Substitutions in a minibinder against a probable chorismate pyruvate-lyase

An arginine projects from a loop of the target, a probable chorismate pyruvate-lyase from Pseudomonadota, offering a binder both a positive charge and a flat surface. The binder here is a 94-residue minibinder. Every structure and binding verdict below comes from computation, not measurement.

Target sequence: MRLSADSSLAEPLWLPLRELRRSALPPGLAGWLLDQGSLTRALQRACGAGFGVCLRGQGRARPLPSERRLLGAPPRGAALLREVELRCGETPVVFARTLIPARSQRGAARRLVRLRDRPLGAVLFADPRTRRLAVEGARLEPGQRLYEAACAALPESARPAAIWGRRTLFSYAGQPLLVNEIFLPTIAEL

Starting binder: MARRRRVTRAEIEELLDAFDRVYERYPSPADEERRSRALARVLRRFAREHGLAGRYSDAEVEDFVEESGLDEVPLNPEYNRRIFARMLKHFLNR

Computed backbone of the complex, before any changes:
Amino acid sequence: MRLSADSSLAEPLWLPLRELRRSALPPGLAGWLLDQGSLTRALQRACGAGFGVCLRGQGRARPLPSERRLLGAPPRGAALLREVELRCGETPVVFARTLIPARSQRGAARRLVRLRDRPLGAVLFADPRTRRLAVEGARLEPGQRLYEAACAALPESARPAAIWGRRTLFSYAGQPLLVNEIFLPTIAEL
Amino acid sequence: MARRRRVTRAEIEELLDAFDRVYERYPSPADEERRSRALARVLRRFAREHGLAGRYSDAEVEDFVEESGLDEVPLNPEYNRRIFARMLKHFLNR
Repeated sequence: MRLSADSSLAEPLWLPLRELRRSALPPGLAGWLLDQGSLTRALQRACGAGFGVCLRGQGRARPLPSERRLLGAPPRGAALLREVELRCGETPVVFARTLIPARSQRGAARRLVRLRDRPLGAVLFADPRTRRLAVEGARLEPGQRLYEAACAALPESARPAAIWGRRTLFSYAGQPLLVNEIFLPTIAEL
Repeated sequence: MARRRRVTRAEIEELLDAFDRVYERYPSPADEERRSRALARVLRRFAREHGLAGRYSDAEVEDFVEESGLDEVPLNPEYNRRIFARMLKHFLNR
């Protein structure tokens, strides 16, 4: 049975995270996907000293249509896009895509612009005012933007028929940002 | 026809090269609508020239251009090119 029955050509069907059934998820994924704690801290515990962040790129970009809708951003507004690979040693386990609207790049949230290869979670949750406003999950398939971004470095033979992600709309220092976290097949080995 | 023609890697690279010319012509955020329409025209022309006409409605092409982010000004052109190549492979070979 499919959790995401009616995906578009470029974007998956996003559902509130609580609507995902544990039994519909691949073995070994539910503990990661459904955990409401800090993914950074969870990976640090699982990976130990080997945990690392590899910056893939950062700069101005337009959010995808579903991201724009969730952020409440204008149709043509640009955001700061940050894409990283979270690794255990040399093994990538999560692809993370963060969108920070212009209004969220000022004031206290300004430090998000300067993260480089530092873990986002460490900065985000150091502020006790940080809140999760919405959490959604999705099954991603080849040809969708986030699938292709997440699997970009994988050889064809290592690309799965589907991967799973979640996204969280955060309020950080009173301003919104969106974090997509796409779990690569290697996460199940932890 | 019983079998569907599949677009080759070389043909996708030609299409991506044509898209690069659109990005050069319409490079700014203010050009977004013009860029989006030009990308859709290039994709439709490619479909006609390569025997794919009729597989996709004009609306489906326009939706793909918007939803994929093709009409965005590339932040990291080489990285995005690889992503779009794979997205185009799936779109064109449906």

That arginine is target Arg62, initially paired with binder Glu32 and Asp71. The binder's fourth helix lies along target Arg145, Glu148 and Ala149. Each trial modifies the baseline, the best design so far, and is compared with it. All substitutions are in the binder.

Trial 1. In a word, the prediction for Glu32→Tyr is better. In the second helix, the glutamate forms salt bridges with target Arg62 and Arg76. Tyrosine gives these up but still rests against both arginines and hydrogen-bonds to the Arg76 backbone, while binder Glu66 picks up a salt bridge to Arg62. An aromatic ring may suit these flat, cationic groups better than an acid does. Tyr32 enters the baseline.

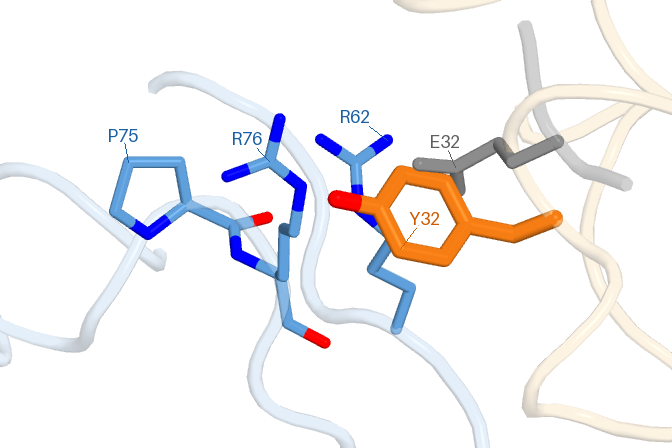
Glu32→Tyr, with the old side chain in gray, the new one in orange, and target Arg62, Pro75 and Arg76 in blue. In every panel, a dashed line is a polar contact in that particular model; the text follows the consensus of the predictions, so the two can differ.

Trial 2. The Tyr32→Trp/Asp63→Arg variant is a keeper, predicted to bind better. Tryptophan loses the backbone hydrogen bond but stays against both target arginines. In the third helix, Asp63 has no steady partner, whereas Arg63 hydrogen-bonds to the backbone of target Ser7 and touches Leu9. Binder Glu67 also gains bonds to the backbone of target Leu9 and Ala10. Either substitution could be responsible, and both carry forward.

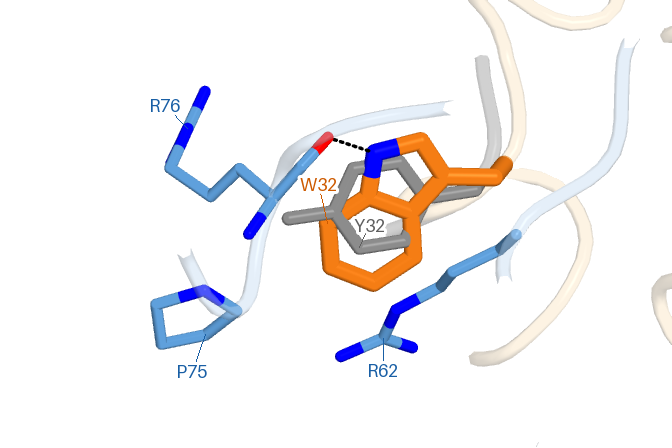
Tyr32→Trp beside target Arg62, Pro75 and Arg76.

Trial 3. With Asp71→Gln/Met87→Gln, the modelled association seems to hold. Loop position 71 loses its salt bridge to target Arg62. In the fourth helix, Gln87 keeps methionine's contacts with target Arg145 and Glu148, leaves Gln144 and hydrogen-bonds to the Gly143 backbone. The effects may be small or may cancel. The baseline stands.

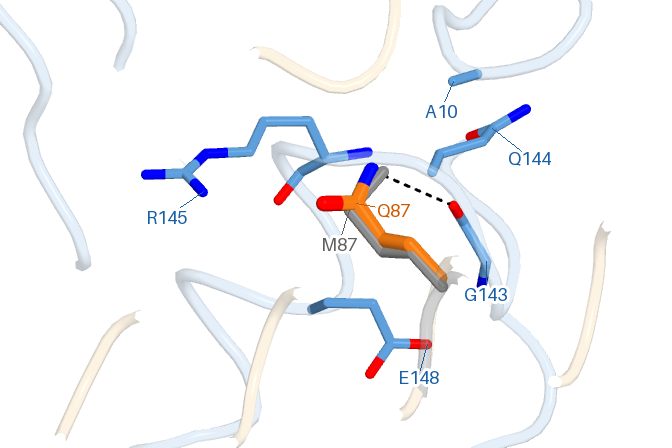
Met87→Gln with target Gly143, Gln144, Arg145 and Glu148.

Trial 4. Following Trp32→Glu, predicted binding is reduced. Tryptophan spans target Arg62 and Arg76, while this glutamate reaches only Arg62, and binder Pro29 loses touch with target Arg60. A restored salt bridge to Arg62 apparently cannot replace the ring's broad contact. Trp32 stays.

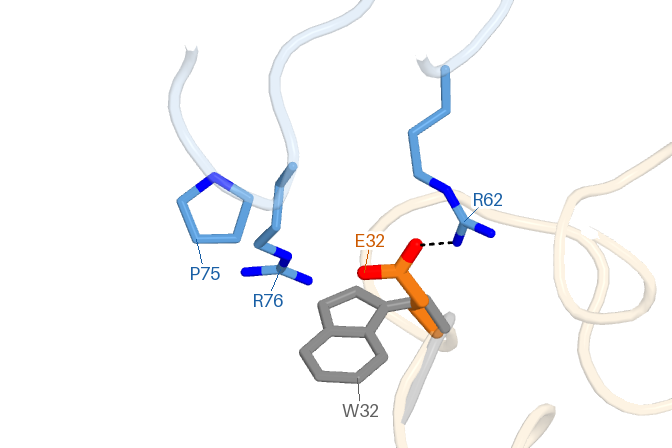
Trp32→Glu near target Arg62, Pro75 and Arg76, with the old binder laid onto the new pose.

Trial 5. Owing to Met1→Val/Trp32→Gln, the complex is predicted to weaken. Neither residue at position 1 has a lasting target contact. Gln32 hydrogen-bonds to target Arg62 but lets go of Arg76, and binder Asp71 loses its salt bridge. Given trial 4, removal of the ring is the likelier cause. Neither substitution is kept.

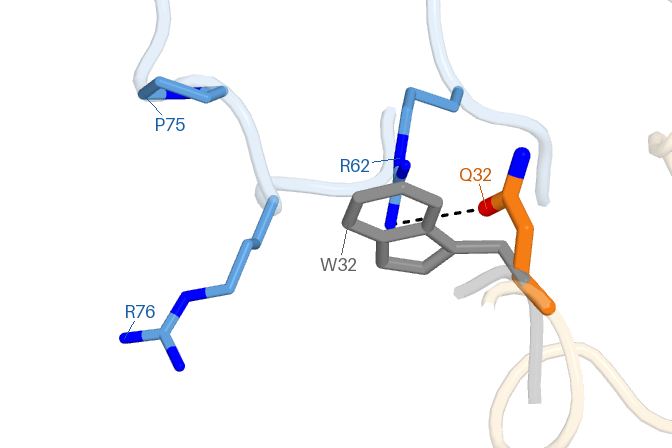
Trp32→Gln beside target Arg62, Pro75 and Arg76.

Trial 6. Here Asp71→Thr keeps computed binding steady. The salt bridge to target Arg62 disappears, and threonine finds no regular partner. As trial 3 also suggests, this bridge seems dispensable, perhaps because other binder residues already engage that arginine. The baseline retains Asp71.

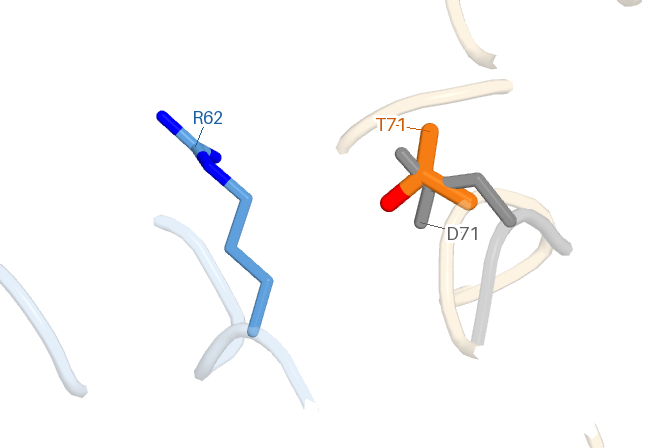
Asp71→Thr with target Arg62.

Trial 7. Summed up in a word, Ile83→Leu is neutral in the prediction. Both side chains sit against target Glu148 and Ala149 from the fourth helix, and leucine also reaches Arg145. This patch appears to accept either aliphatic shape. Ile83 remains.

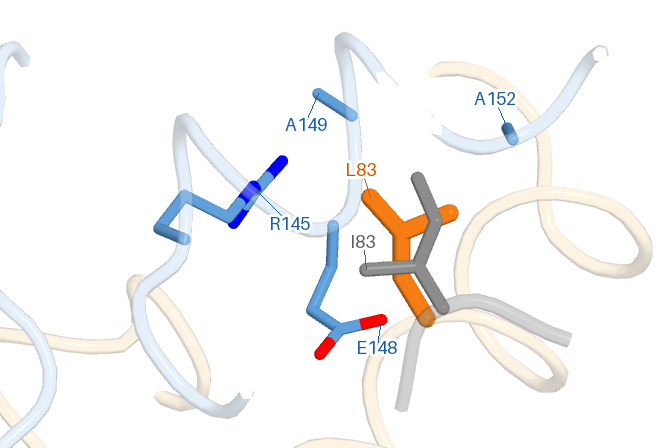
Ile83→Leu with target Arg145, Glu148, Ala149 and Ala152.

Trial 8. The Glu67→Leu/Glu72→Leu variant is one to drop, predicted to bind far worse. Leu67 touches target Ala10, Glu11 and Pro65, but its side chain cannot reproduce glutamate's hydrogen bonds to the Leu9 and Ala10 backbone. Loop residue Leu72 keeps contact with target Ala61 and adds Arg62. Binder Ser68 also loses its backbone bond to target Arg145. Lost polar anchoring is a plausible cause, though neither substitution is isolated.

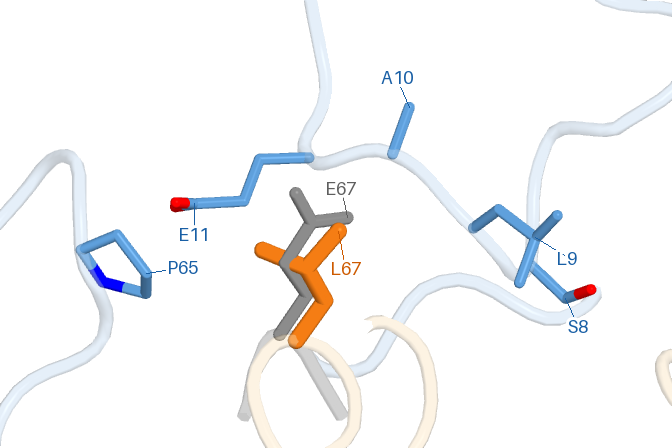
Glu67→Leu among target Ser8, Leu9, Ala10, Glu11 and Pro65.

Trial 9. With Phe91→His, the predicted association appears unchanged. Phenylalanine, late in the fourth helix, only grazes target Leu9, whereas histidine hydrogen-bonds to the backbone of target Gly143. Binder His90 gains a bond to the target backbone and binder Arg63 loses one. The exchange brings no clear benefit, and Phe91 stays.

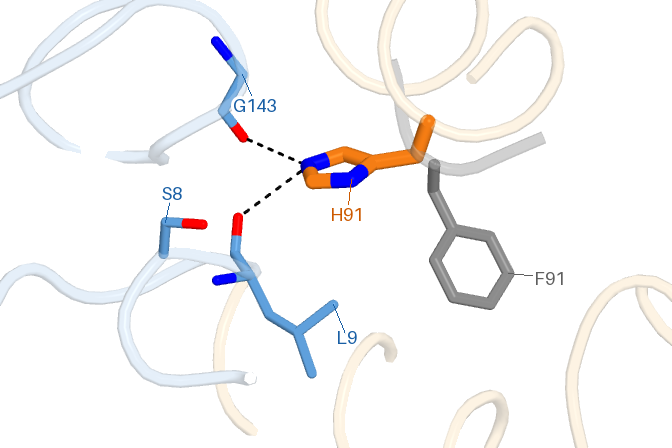
Phe91→His near target Ser8, Leu9 and Gly143.

Trial 10. Following Phe84→Asn/Arg86→Gly, modelled binding is enhanced. Both positions lie in the fourth helix, and residue 84 only brushes target Arg145 before and after. Gly86 gives up salt bridges to target Glu148 and Glu156 but removes a positive charge near Arg159. Elsewhere, the binder's Gly69 backbone bonds to target Arg145, and binder Glu72 pairs with target Arg62. Relieved repulsion or a resettled loop may help, but the local contacts do not clearly explain the gain. Both substitutions join the baseline.

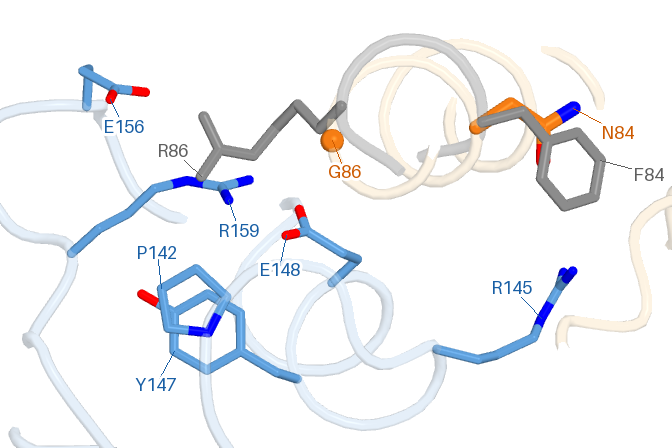
Phe84→Asn/Arg86→Gly with target Arg145, Glu148, Glu156 and Arg159.

Trial 11. After Asp71→Tyr/Glu72→Leu, the complex is expected to stay about as strong as before. Both salt bridges to target Arg62 go, along with Glu72's bond to its backbone. However, Tyr71 lies against that arginine and bonds to the backbone of target Arg62 and Pro63, while Leu72 touches target Ala61 and Arg145. These contacts may compensate. Leu72 is thus tolerated in this setting, but the pair is not adopted.

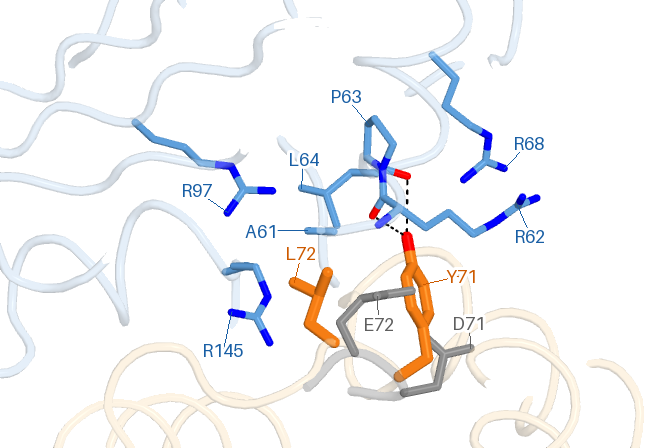
Asp71→Tyr/Glu72→Leu with target Ala61, Arg62, Pro63 and Arg145.

Trial 12. Here Leu70→Gly leaves predicted binding level. Either loop residue makes only glancing contact with target Arg145, so the leucine side chain probably contributes little to the interface. The baseline is unchanged.

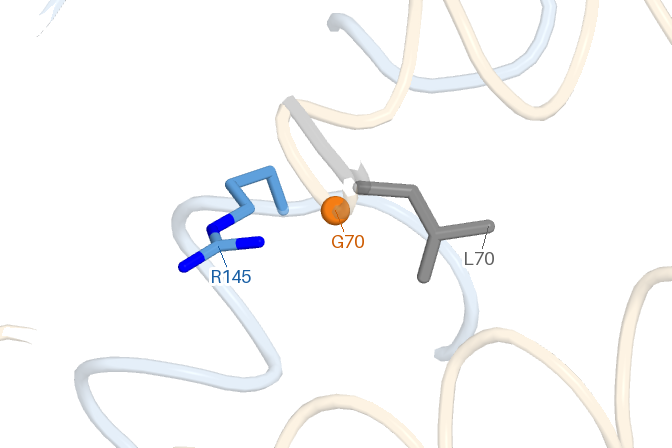
Leu70→Gly near target Arg145.

Trial 13. The one-word computed verdict on Glu67→Asp/Glu72→Asp is neutral. Asp67 stays against target Pro65 but loses the hydrogen bonds to Ser8 and the Leu9 backbone. Asp72 loses the salt bridge to target Arg62 while keeping the bond to its backbone and the contact with Ala61. Glu67's bonds therefore seem inessential here, which cautions against blaming trial 8 on their loss alone. Both glutamates remain.

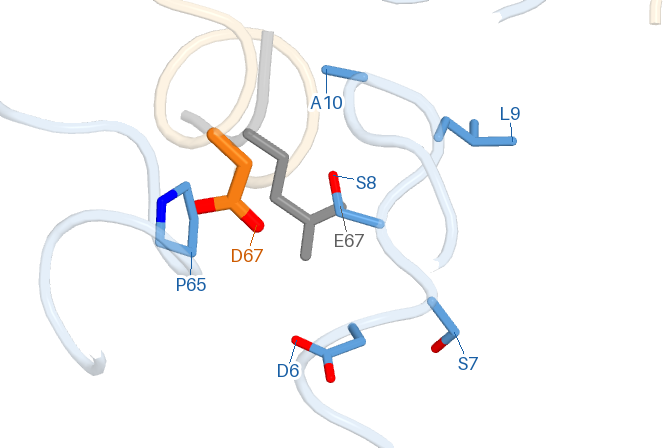
Glu67→Asp with target Ser8, Leu9, Ala10 and Pro65.

Trial 14. The Gly69→Glu/His90→Phe variant brings no predicted gain or loss. Glu69 trades glycine's backbone bond to target Arg145 for salt bridges with Arg97 and Arg145, but also approaches target Glu83, whose like charge may offset them. Phe90 rests on target Pro142 and Gly143 just as histidine does. Neither carries forward.

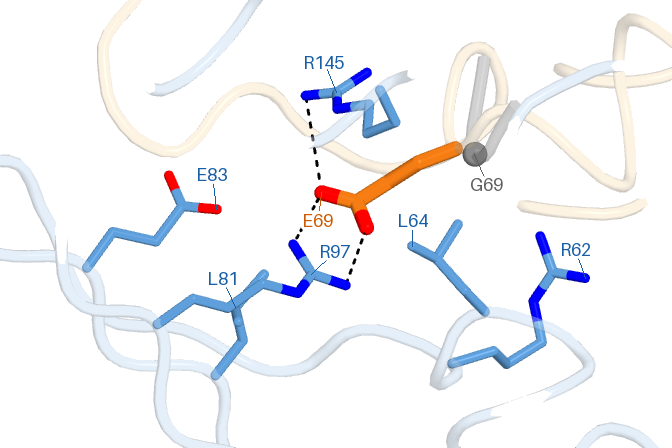
Gly69→Glu among target Glu83, Arg97 and Arg145.

Trial 15. With Glu72→Val/Ile83→Tyr, the modelled association seems to deteriorate sharply. Val72 still touches target Ala61 but loses all of glutamate's contacts with Arg62. Tyr83 keeps isoleucine's neighbours and adds a hydrogen bond to target Arg145. Farther away, binder Trp32 and Glu33 both lose hold of target Arg76. A loosened loop or the bulkier ring may shift the binder, and this trial cannot separate the two. The baseline stands.

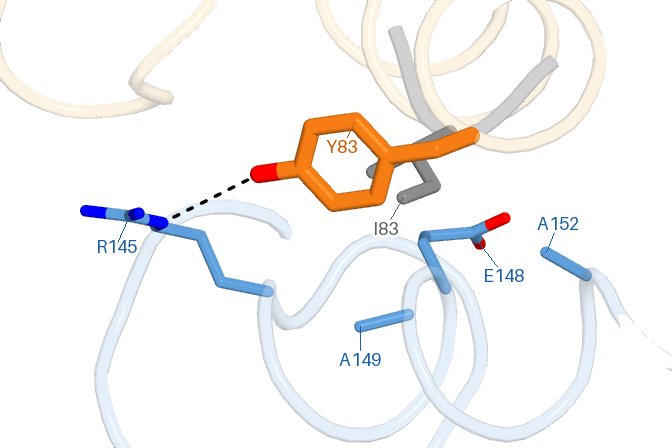
Ile83→Tyr with target Arg145, Glu148, Ala149 and Ala152.

The best design is the baseline from trial 10, carrying Glu32→Trp/Asp63→Arg/Phe84→Asn/Arg86→Gly. It is predicted to bind far better than the start, and its interface is modelled with confidence.

Final binder: MARRRRVTRAEIEELLDAFDRVYERYPSPADWERRSRALARVLRRFAREHGLAGRYSDAEVERFVEESGLDEVPLNPEYNRRINAGMLKHFLNR

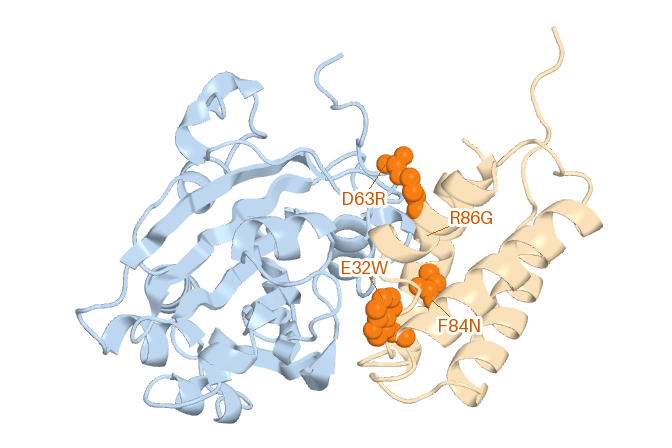
The final complex, with the target in pale blue, the binder in pale orange and the side chains that differ from the start as orange spheres.

The predictions most clearly favor an aromatic side chain at binder position 32, lying against target Arg62 and Arg76. Designs with glutamate or glutamine there fare worse. They also favor binder Arg63 near the target's N-terminal loop and Asn84 with Gly86, although each is tested only within a pair. At binder position 83, isoleucine or leucine suits the target helix around Glu148 and Ala149. Binder Leu75, Tyr79 and Asn80 also line the interface, but their preferences are untested.

Acids at binder positions 67 and 72 are the best-supported choice, with Leu72 tolerated alongside Tyr71, which supplies its own bond to the target Arg62 backbone. The combinations to avoid are Leu67 with Leu72 and Val72 with Tyr83. Although the site is rich in arginine, added salt bridges alone do not reliably improve predicted binding.